The target is a DUF3168 domain-containing protein from Anaerovibrio.

Target sequence: MEILKNVISELKQQLKISVYHHYSPNNRDFPNIVYSVISDTPGLHGDDKELNSNITIRLYVITKDGVYYELQKAINNIMVNLGFSRGQSAELTQDSYKVKTLDFKISI

Starting binder sequence: GEHFSFTIRFKGDSEDEILQLMFIFLDYFDLLIDQGKIELAKEFEEYAKQNAHASPEEFERLVKEFYKNN

Predicted complex (target, then binder):
């Protein structure tokens, strides 16, 4: 999926952090991003032509010992510049760790 | 979009276990929200609090059982 490759590339290049497809205990570099494609729904029914896709990408932003606000702002700017809009979010903080999910949606 | 935050405290044996538990919780909470099951997601939060002492493997089994039974 071309848009997903662009998202991963832009996040890595602009934020200079690791971007993973799967959570793993070995992902010890903080901050980091885990991504998931939550939905990839055809917008128009067509067997071989002009398919529109409604895509939701969920970013799990994982931080340790720090202010995450600037990172979240940078992520929002990158994703909006790629044509995404914000969806729902959720966050859980324990001690110095935070995991925040950010949903981004696009129709292409 | 809607935003959710929580006060659950997991009792993992290591940094990695705590993060794994946090990830499992958010993943299944968001799944219920995706399905429009807001009230069930609130029940799931309480279920997770009651089981916050489980290992990551046991917690994942418990949350899958919750999802299957609801």
């Amino acid at each position: 999926m071309e848009i997903l490759k662009n998202v991963i590339s832009e996040l890595k290049q602009q934020l200079k952090i690791s971007v993973y497809h799967h959570y793993s205990p070995n992902n010890r570099d903080f901050p980091n991003i885990v991504y998931s494609v939550i939905s990839d729904t055809p917008g128009l029914h067509g067997d071989d032509k002009e398919l529109n896709s409604n895509i939701t990408i969920r970013l799990y932003v994982i931080t340790k010992d720090g202010v995450y606000y600037e990172l979240q702002k940078a992520i929002n700017n990158i994703m909006v510049n790629l044509g995404f809009s914000r969806g729902q979010s959720a966050e859980l903080t324990q001690d110095s760790y935070k995991v925040k999910t950010l949903d981004f949606k696009i129709s292409i | 979009g809607e935003h959710f935050s929580f006060t659950i405290r997991f009792k993992g044996d290591s940094e990695d276990e705590i993060l794994q538990l946090m990830f499992i919780f958010l993943d299944y909470f968001d799944l219920l929200i995706d399905q429009g099951k807001i009230e069930l997601a609130k029940e799931f939060e309480e279920y997770a609090k009651q089981n916050a002492h489980a290992s990551p493997e046991e917690f994942e089994r418990l949350v899958k059982e919750f999802y299957k039974n609801n």

All structures and outcomes below were predicted by computer, and none has been tested experimentally.

## Candidate 1: strand, loop and helix

The starting binder, the first template, received arginine in place of Ser5, threonine in place of Phe10, valine in place of Leu19 and tryptophan in place of Phe23. Strand residue Ser5 had grazed target Glu91, while loop residue Phe10 contacted target Leu92 and Gln94. In the first helix, Leu19 lay against target Tyr23, Phe30 and Tyr97, and Phe23 against target Tyr23, Val34 and Tyr60.

The candidate ranked far lower, with no reliable bound arrangement. Resizing three hydrophobic side chains together may have spoiled the fit.

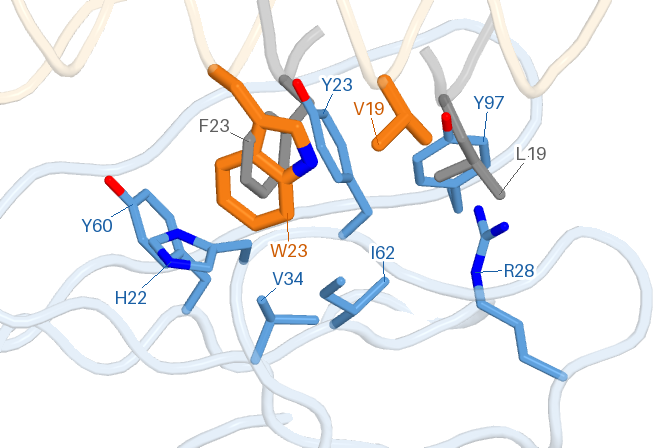
Tryptophan in place of Phe23 and valine in place of Leu19 near target Tyr23, Val34, Tyr60 and Tyr97, with old side chains gray, new ones orange and target residues blue. Here and below, any dashes link polar atoms that lie close in one sampled model; a bond that most other predictions lack is treated as absent in the text.

## Candidate 2: aromatics and charges

The binder took tryptophan in place of Phe4, glutamate in place of Phe10, arginine in place of Glu15 and asparagine in place of Asp16. The backbone of Phe4 had paired with target Ser89 and Glu91, and Phe10 covered target Leu92. Glu15 and Asp16 formed salt bridges with target Lys64 and Arg28, respectively.

Predicted affinity was far lower, and the binder's placement was uncertain. Removing both acids and bringing arginine near the target's lysine plausibly contributed.

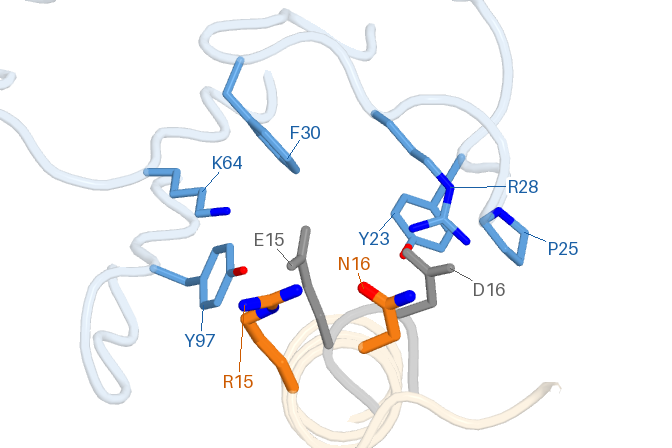
Arginine in place of Glu15 and asparagine in place of Asp16, laid onto the earlier pose near target Arg28, Lys64 and Tyr97.

## Candidate 3: position 22

The only change was phenylalanine in place of Met22, a binder helix residue nestled among target Leu92, Thr93, Gln94, Tyr97 and Val99.

This was expected to hurt greatly, and no dependable complex emerged. A rigid ring probably could not follow the contours that flexible methionine had filled.

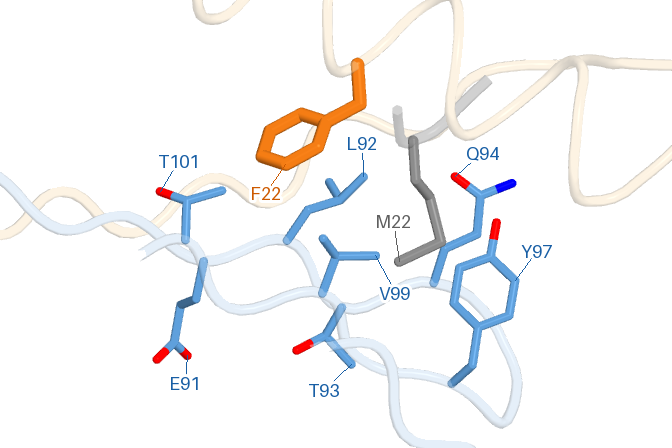
Phenylalanine in place of Met22 among target Leu92, Gln94, Tyr97 and Val99.

## Candidate 4: loop and mid-helix

This binder carried alanine in place of Arg9, leucine in place of Phe23, tyrosine in place of Phe25 and asparagine in place of Asp27. Arg9 had formed a salt bridge with target Asp95, and Phe23 met target Tyr23, Val34 and Tyr60. Phe25 brushed target Leu92, and Asp27 hydrogen-bonded to target Tyr60.

It underperformed in silico. Binder Asn27 kept the hydrogen bond and Tyr25 the light contact, but Ala9 lost the salt bridge and Leu23 traded target Val34 for Ile62. Either of those last two differences could have mattered.

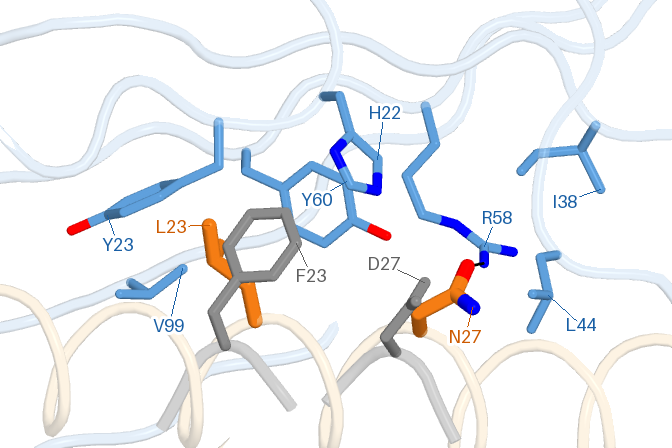
Leucine in place of Phe23 and asparagine in place of Asp27 near target Tyr23, Arg58 and Tyr60.

## Candidate 5: side-chain sizes

The binder received asparagine in place of Phe10, tryptophan in place of Leu19, valine in place of Phe23 and tryptophan in place of Asp34. Phe10 had covered target Leu92, Leu19 and Phe23 flanked target Tyr23, and Asp34 bonded to target Arg58 and Gln88.

By the score it was far inferior, and it found no credible position on the target. Crowding at binder position 19 and a gap at 23 were possible causes.

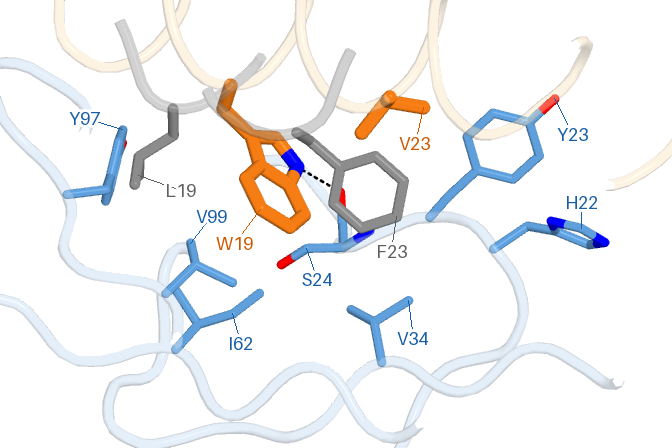
Tryptophan in place of Leu19 and valine in place of Phe23 near target Tyr23, Val34 and Tyr97.

## Candidate 6: smaller residues

Here the binder had leucine in place of Phe4, alanine in place of both Asp27 and Asp30, and threonine in place of Ile33. Phe4 had rested on target Ala90, and Ile33 on target Gln88. Asp27 bonded to target Tyr60, and Asp30 to target Arg58 and Thr101.

The ranking was essentially unchanged. Binder Leu4 preserved the strand pairing, Thr33 hydrogen-bonded to target Gln88, and the alanines touched target Tyr60 and Arg58. The aspartates' polar bonds appeared dispensable, perhaps because they barely repaid the cost of shedding water.

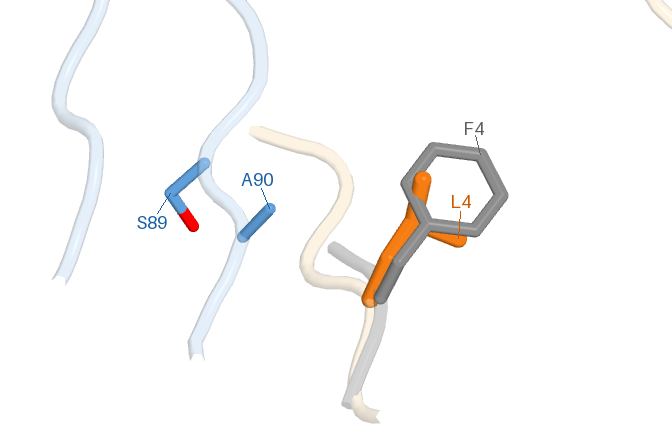
Leucine in place of Phe4 beside target Ser89 and Ala90.

## Candidate 7: position 6

The binder's strand took methionine in place of Phe6, whose ring had lain across target Ala90, Glu91 and Leu92.

Predicted affinity was higher, and this candidate became the template. Binder Met6 made backbone hydrogen bonds with target Glu91 and Thr93, while Ile8 took over from Phe10 against target Leu92. The slimmer side chain probably let the two strands pair over a longer stretch.

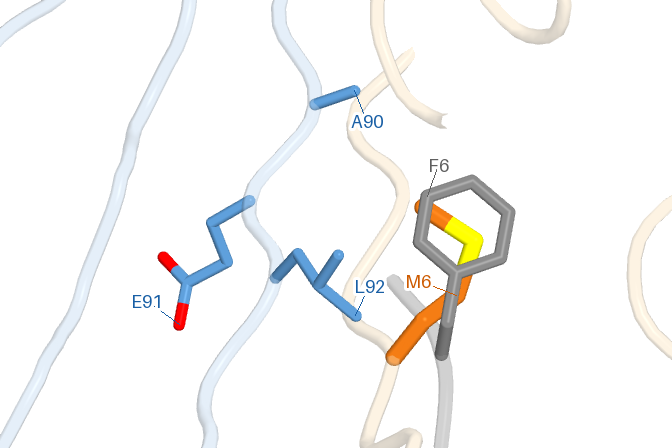
Methionine in place of Phe6 alongside target Ala90, Glu91 and Leu92.

## Candidate 8: four hydrophobic positions

The binder received asparagine in place of Phe4, lysine in place of Ile8, alanine in place of Leu26 and tryptophan in place of Phe29. Phe4 and Phe29 had touched target Ala90, Ile8 met target Leu92, and Leu26 reached both of these and target Val99 and Thr101.

The candidate underperformed badly in silico and could not be placed with confidence. Together the changes probably disrupted the nonpolar cover over the target's strands.

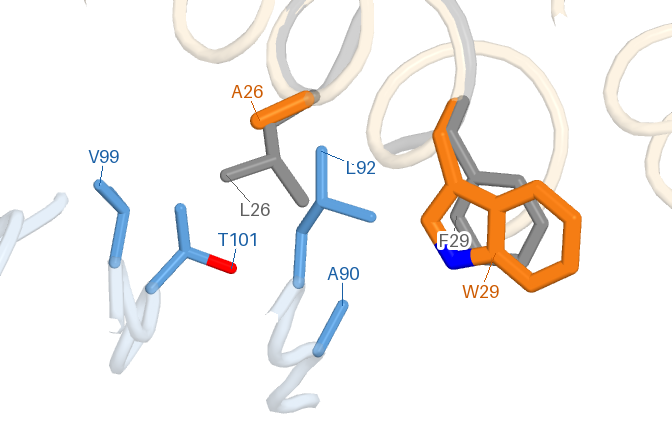
Alanine in place of Leu26 and tryptophan in place of Phe29, laid onto the earlier pose near target Ala90, Leu92 and Val99.

## Candidate 9: position 30

The single change was methionine in place of Asp30, which had given the binder a salt bridge to target Arg58 and hydrogen bonds to target Gln88 and Thr101.

Predicted affinity stayed about the same, so the change was not kept. Binder Met30 lay against target Arg58 and Ala90, and this packing apparently offset the lost polar bonds.

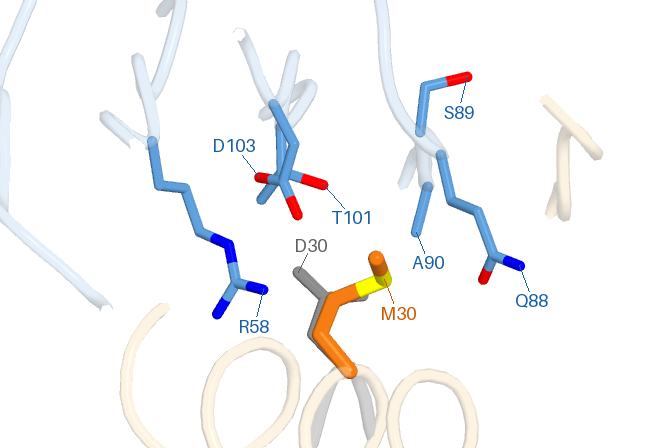
Methionine in place of Asp30 near target Arg58, Gln88, Ala90 and Thr101.

## Candidate 10: strand and three helix positions

This binder had tyrosine in place of Phe4, methionine in place of Gln20, glutamate in place of Asp27 and methionine in place of Asp30. Phe4 had paired with the target's strand, and Gln20 leaned on target Tyr23. Asp27 bonded to target Tyr60, and Asp30 to target Arg58, Gln88 and Thr101.

It ranked far higher, and all four changes entered the template. Binder Tyr4 kept the pairing, Met20 added a backbone hydrogen bond to target Tyr23, Glu27 only skimmed target Tyr60, and Met30 contacted target Arg58, Gln88 and Ala90. A less polar helix face may have suited this surface, but Met30 alone had been neutral, and no single change could be credited.

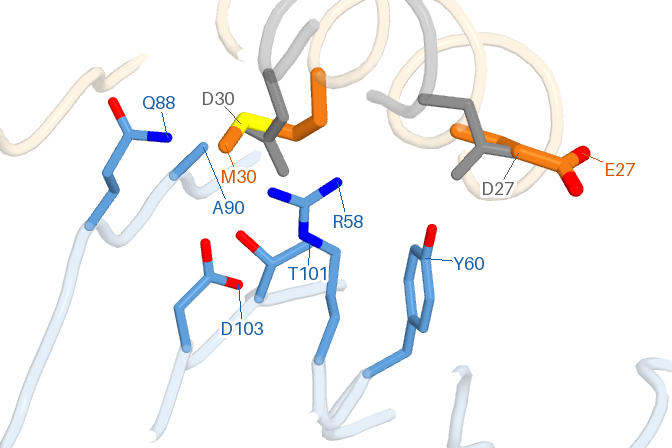
Methionine in place of Asp30 and glutamate in place of Asp27 near target Arg58, Tyr60, Gln88 and Ala90.

## Candidate 11: position 10

The binder's loop took asparagine in place of Phe10, which by then held target Gln94 through a backbone hydrogen bond.

The change was expected to hurt. Binder Asn10 kept that bond and added another to the same residue, yet distant Met30 lost contact with target Gln88 and Ala90. The ring may have helped to position the binder, although the local contacts did not explain the result.

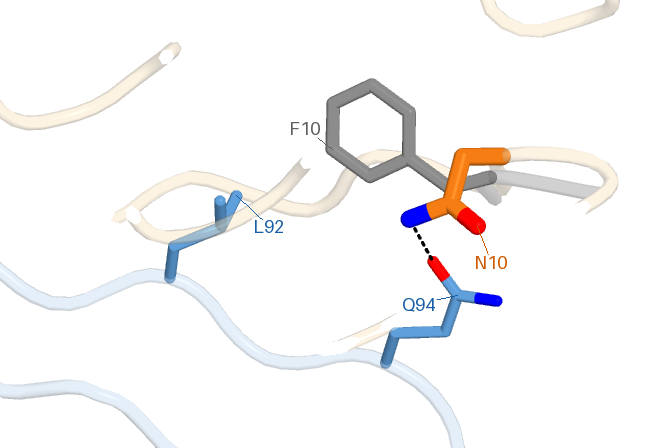
Asparagine in place of Phe10 near target Leu92 and Gln94.

## Candidate 12: rings and an acid

The binder received phenylalanine in place of Ile8, tryptophan in place of Phe10, aspartate in place of Glu15 and histidine in place of Phe23. Ile8 had touched target Leu92, Phe10 bonded to target Gln94, and Glu15 paired with target Lys64. Phe23 sat among target Tyr23, Val34 and Tyr60.

It was far inferior by the score. The loop's contacts survived, but binder Asp15 lost the salt bridge, and His23 gave up target Tyr23 while bonding to the backbone of target His22. A shorter acid and a polar ring in a hydrophobic patch were both plausible liabilities.

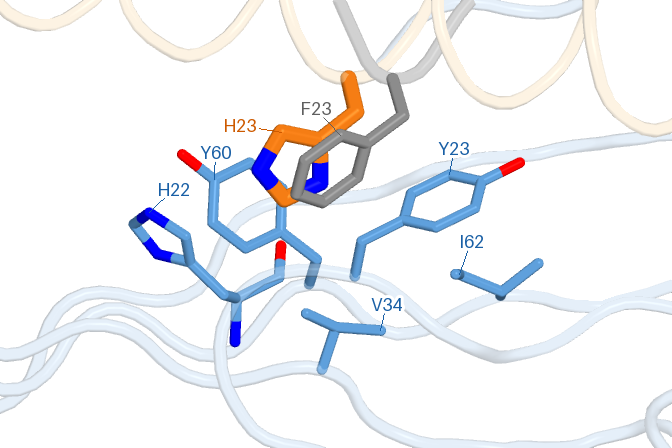
Histidine in place of Phe23 near target His22, Tyr23, Val34 and Tyr60.

## Candidate 13: position 2

Near its amino terminus, the binder took glycine in place of Glu2, whose backbone had bonded to that of target Ser89.

The candidate performed comparably in silico and was not adopted. Binder Gly2 made the same bond, suggesting that the side chain contributed little.

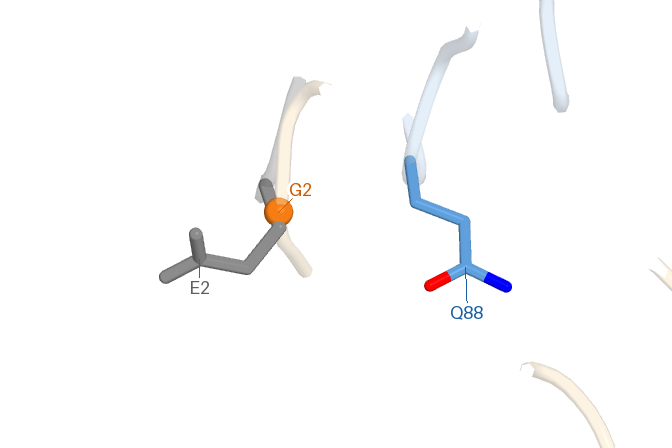
Glycine in place of Glu2 near target Gln88.

## Candidate 14: charges and methionines

This binder carried asparagine in place of Arg9, glutamine in place of Glu15, isoleucine in place of Met20 and aspartate in place of Met30. Arg9 and Glu15 had formed salt bridges with target Asp95 and Lys64. Met20 contacted target Tyr23, and Met30 met target Arg58, Gln88 and Ala90.

Predicted affinity fell sharply. Both salt bridges disappeared, as did the backbone bond from binder position 20. Binder Asp30 regained its bridge to target Arg58, which apparently could not compensate.

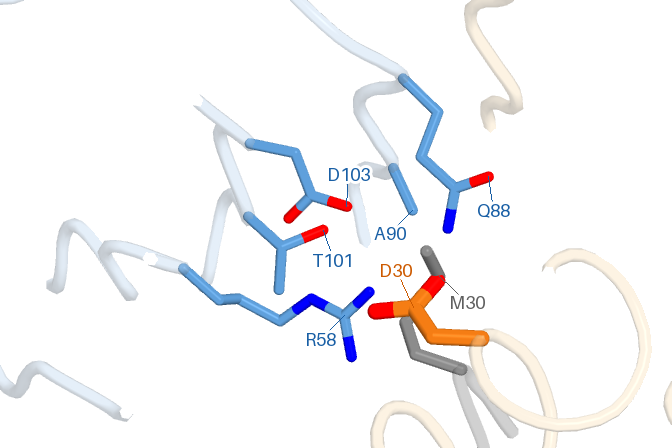
Aspartate in place of Met30 near target Arg58, Gln88, Ala90 and Asp103.

## Candidate 15: terminus and helix ends

The binder had glutamine in place of Glu2, lysine in place of Glu15, phenylalanine in place of Met30 and valine in place of Ile33. Glu2 had bonded to target Ser89 and Glu15 to target Lys64. Met30 lay against target Arg58, Gln88 and Ala90, while Ile33 grazed target Gln88.

It ranked much lower. Binder Gln2 and Val33 behaved as before, and Phe30 additionally reached target Thr101, but Lys15 lost the salt bridge and Met6 its bond to target Thr93. Charge reversal and weaker strand pairing could both have contributed.

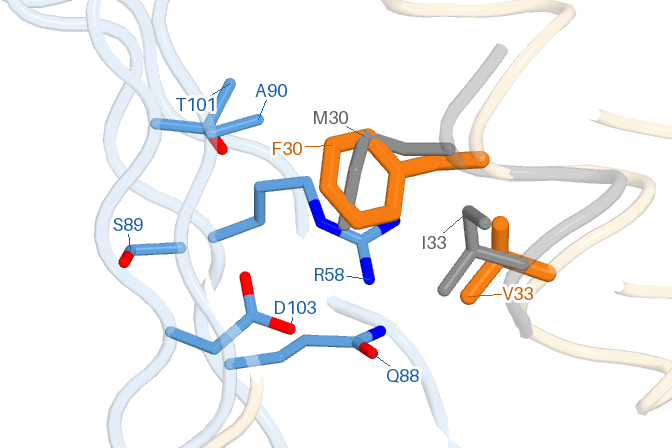
Phenylalanine in place of Met30 and valine in place of Ile33 near target Arg58, Gln88 and Thr101.

## Candidate 16: terminus and helix face

The binder received isoleucine in place of Gly1, tyrosine in place of Asp16, glycine in place of Leu26 and aspartate in place of Glu27. Leu26 had covered target Leu92 and Val99. The others made only glancing contacts: Gly1 with target Gly87, Asp16 with target Tyr23 and Pro25, and Glu27 with target Tyr60.

The combination was expected to hurt severely. Binder Ile1 reached target Arg86, Tyr16 spread over target Tyr23 to Pro25, and Asp27 bonded to target Arg58 and Tyr60. Gly26, however, held no lasting contact, and probably left a cavity while loosening the helix.

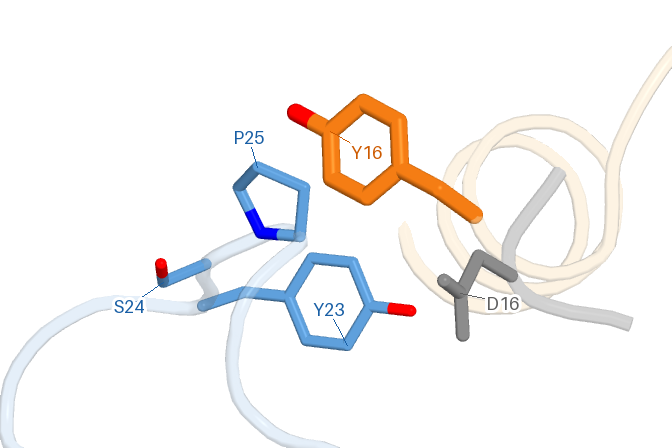
Tyrosine in place of Asp16 beside target Tyr23, Ser24 and Pro25.

## Candidate 17: position 9

The sole change was valine in place of Arg9, the binder's salt-bridge partner for target Asp95.

The candidate underperformed the template in silico. Binder Val9 merely brushed target Gln94. The lost charge pair was the likely cause, consistent with the lower rankings of the candidates carrying alanine or asparagine here.

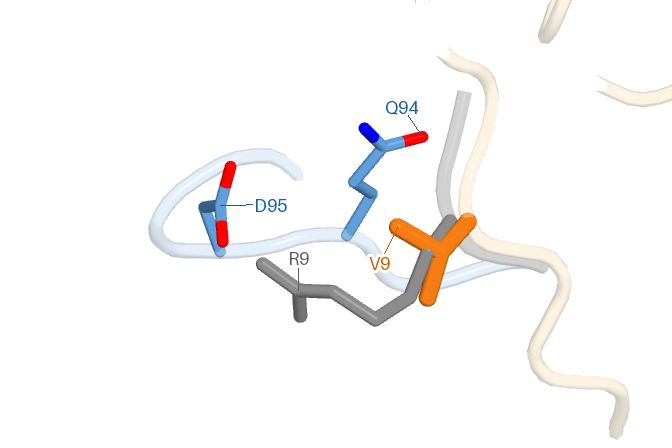
Valine in place of Arg9 near target Gln94 and Asp95.

## Candidate 18: rings and glutamates

This binder had glutamate in place of Tyr4, asparagine in place of Phe10, methionine in place of Glu15 and lysine in place of Glu27. Tyr4 had paired with target Ser89 and Glu91, Phe10 bonded to target Gln94, Glu15 bridged to target Lys64, and Glu27 skimmed target Tyr60.

It proved far inferior by the score, with no trustworthy binding geometry. Asparagine at binder position 10 had already been unfavorable alone, and losing the salt bridge may have compounded the damage.

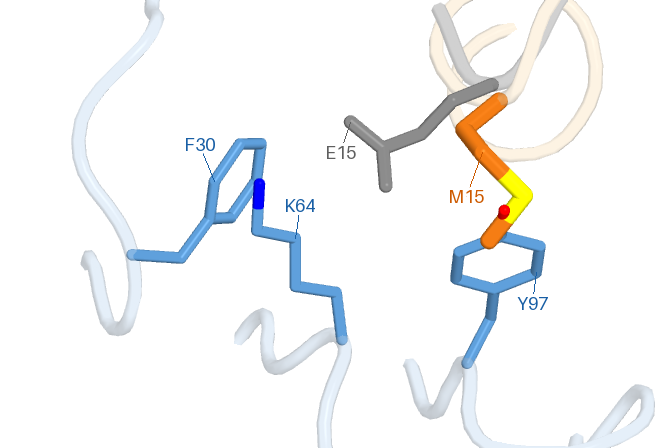
Methionine in place of Glu15, laid onto the earlier pose near target Phe30, Lys64 and Tyr97.

## Candidate 19: an acid at position 30

The binder took glutamate in place of Met30, which had rested against target Arg58, Gln88 and Ala90.

Predicted affinity was far lower. Binder Glu30 formed a salt bridge with target Arg58 and hydrogen bonds with target Gln88 and Thr101, but it lost target Ala90 and approached target Asp103. Repulsion and the cost of burying a charge probably outweighed the new bonds. The shorter aspartate, which had matched methionine in an earlier template, had not shown this close approach.

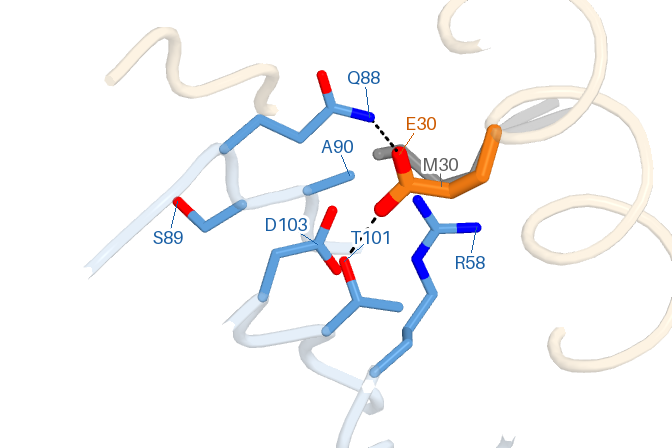
Glutamate in place of Met30 near target Arg58, Gln88, Thr101 and Asp103.

## What the predictions favored

Candidate 10 was the best design overall, ranking far higher than the start with a confidently predicted interface. It carried the binder changes Tyr4, Met6, Met20, Glu27 and Met30.

Final binder sequence: GEHYSMTIRFKGDSEDEILMLMFIFLEYFMLLIDQGKIELAKEFEEYAKQNAHASPEEFERLVKEFYKNN

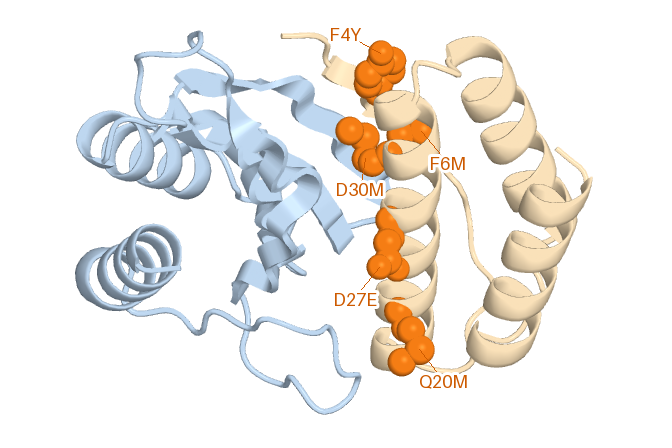
The final complex, with the target pale blue, the binder pale orange and side chains that differ from the start shown as orange spheres.

The predictions favored a binder strand paired with target Ser89, Glu91 and Thr93. Backbone bonds carried this pairing, so binder position 2 tolerated glycine, and flexible methionine surpassed phenylalanine at position 6. Hydrophobic or aromatic residues appeared to suit position 4.

Beside that strand, they favored a hydrophobic helix face. Binder Met22 and Leu26 covered target Leu92 and Val99, while binder Leu19, Met20 and Phe23 met the patch formed by target Tyr23, Phe30, Val34, Tyr60 and Tyr97. Two salt bridges also appeared worth keeping: binder Arg9 with target Asp95 and, on evidence from combined changes only, binder Glu15 with target Lys64.

The clearest things to avoid in the binder were phenylalanine at position 22, asparagine in place of Phe10, valine in place of Arg9, and glutamate at position 30, where methionine fitted without bringing a charge near target Asp103. Changes to Leu19, Phe23 or Leu26 were also disfavored, though never tested alone. Extra polar bonds did not by themselves raise predicted affinity.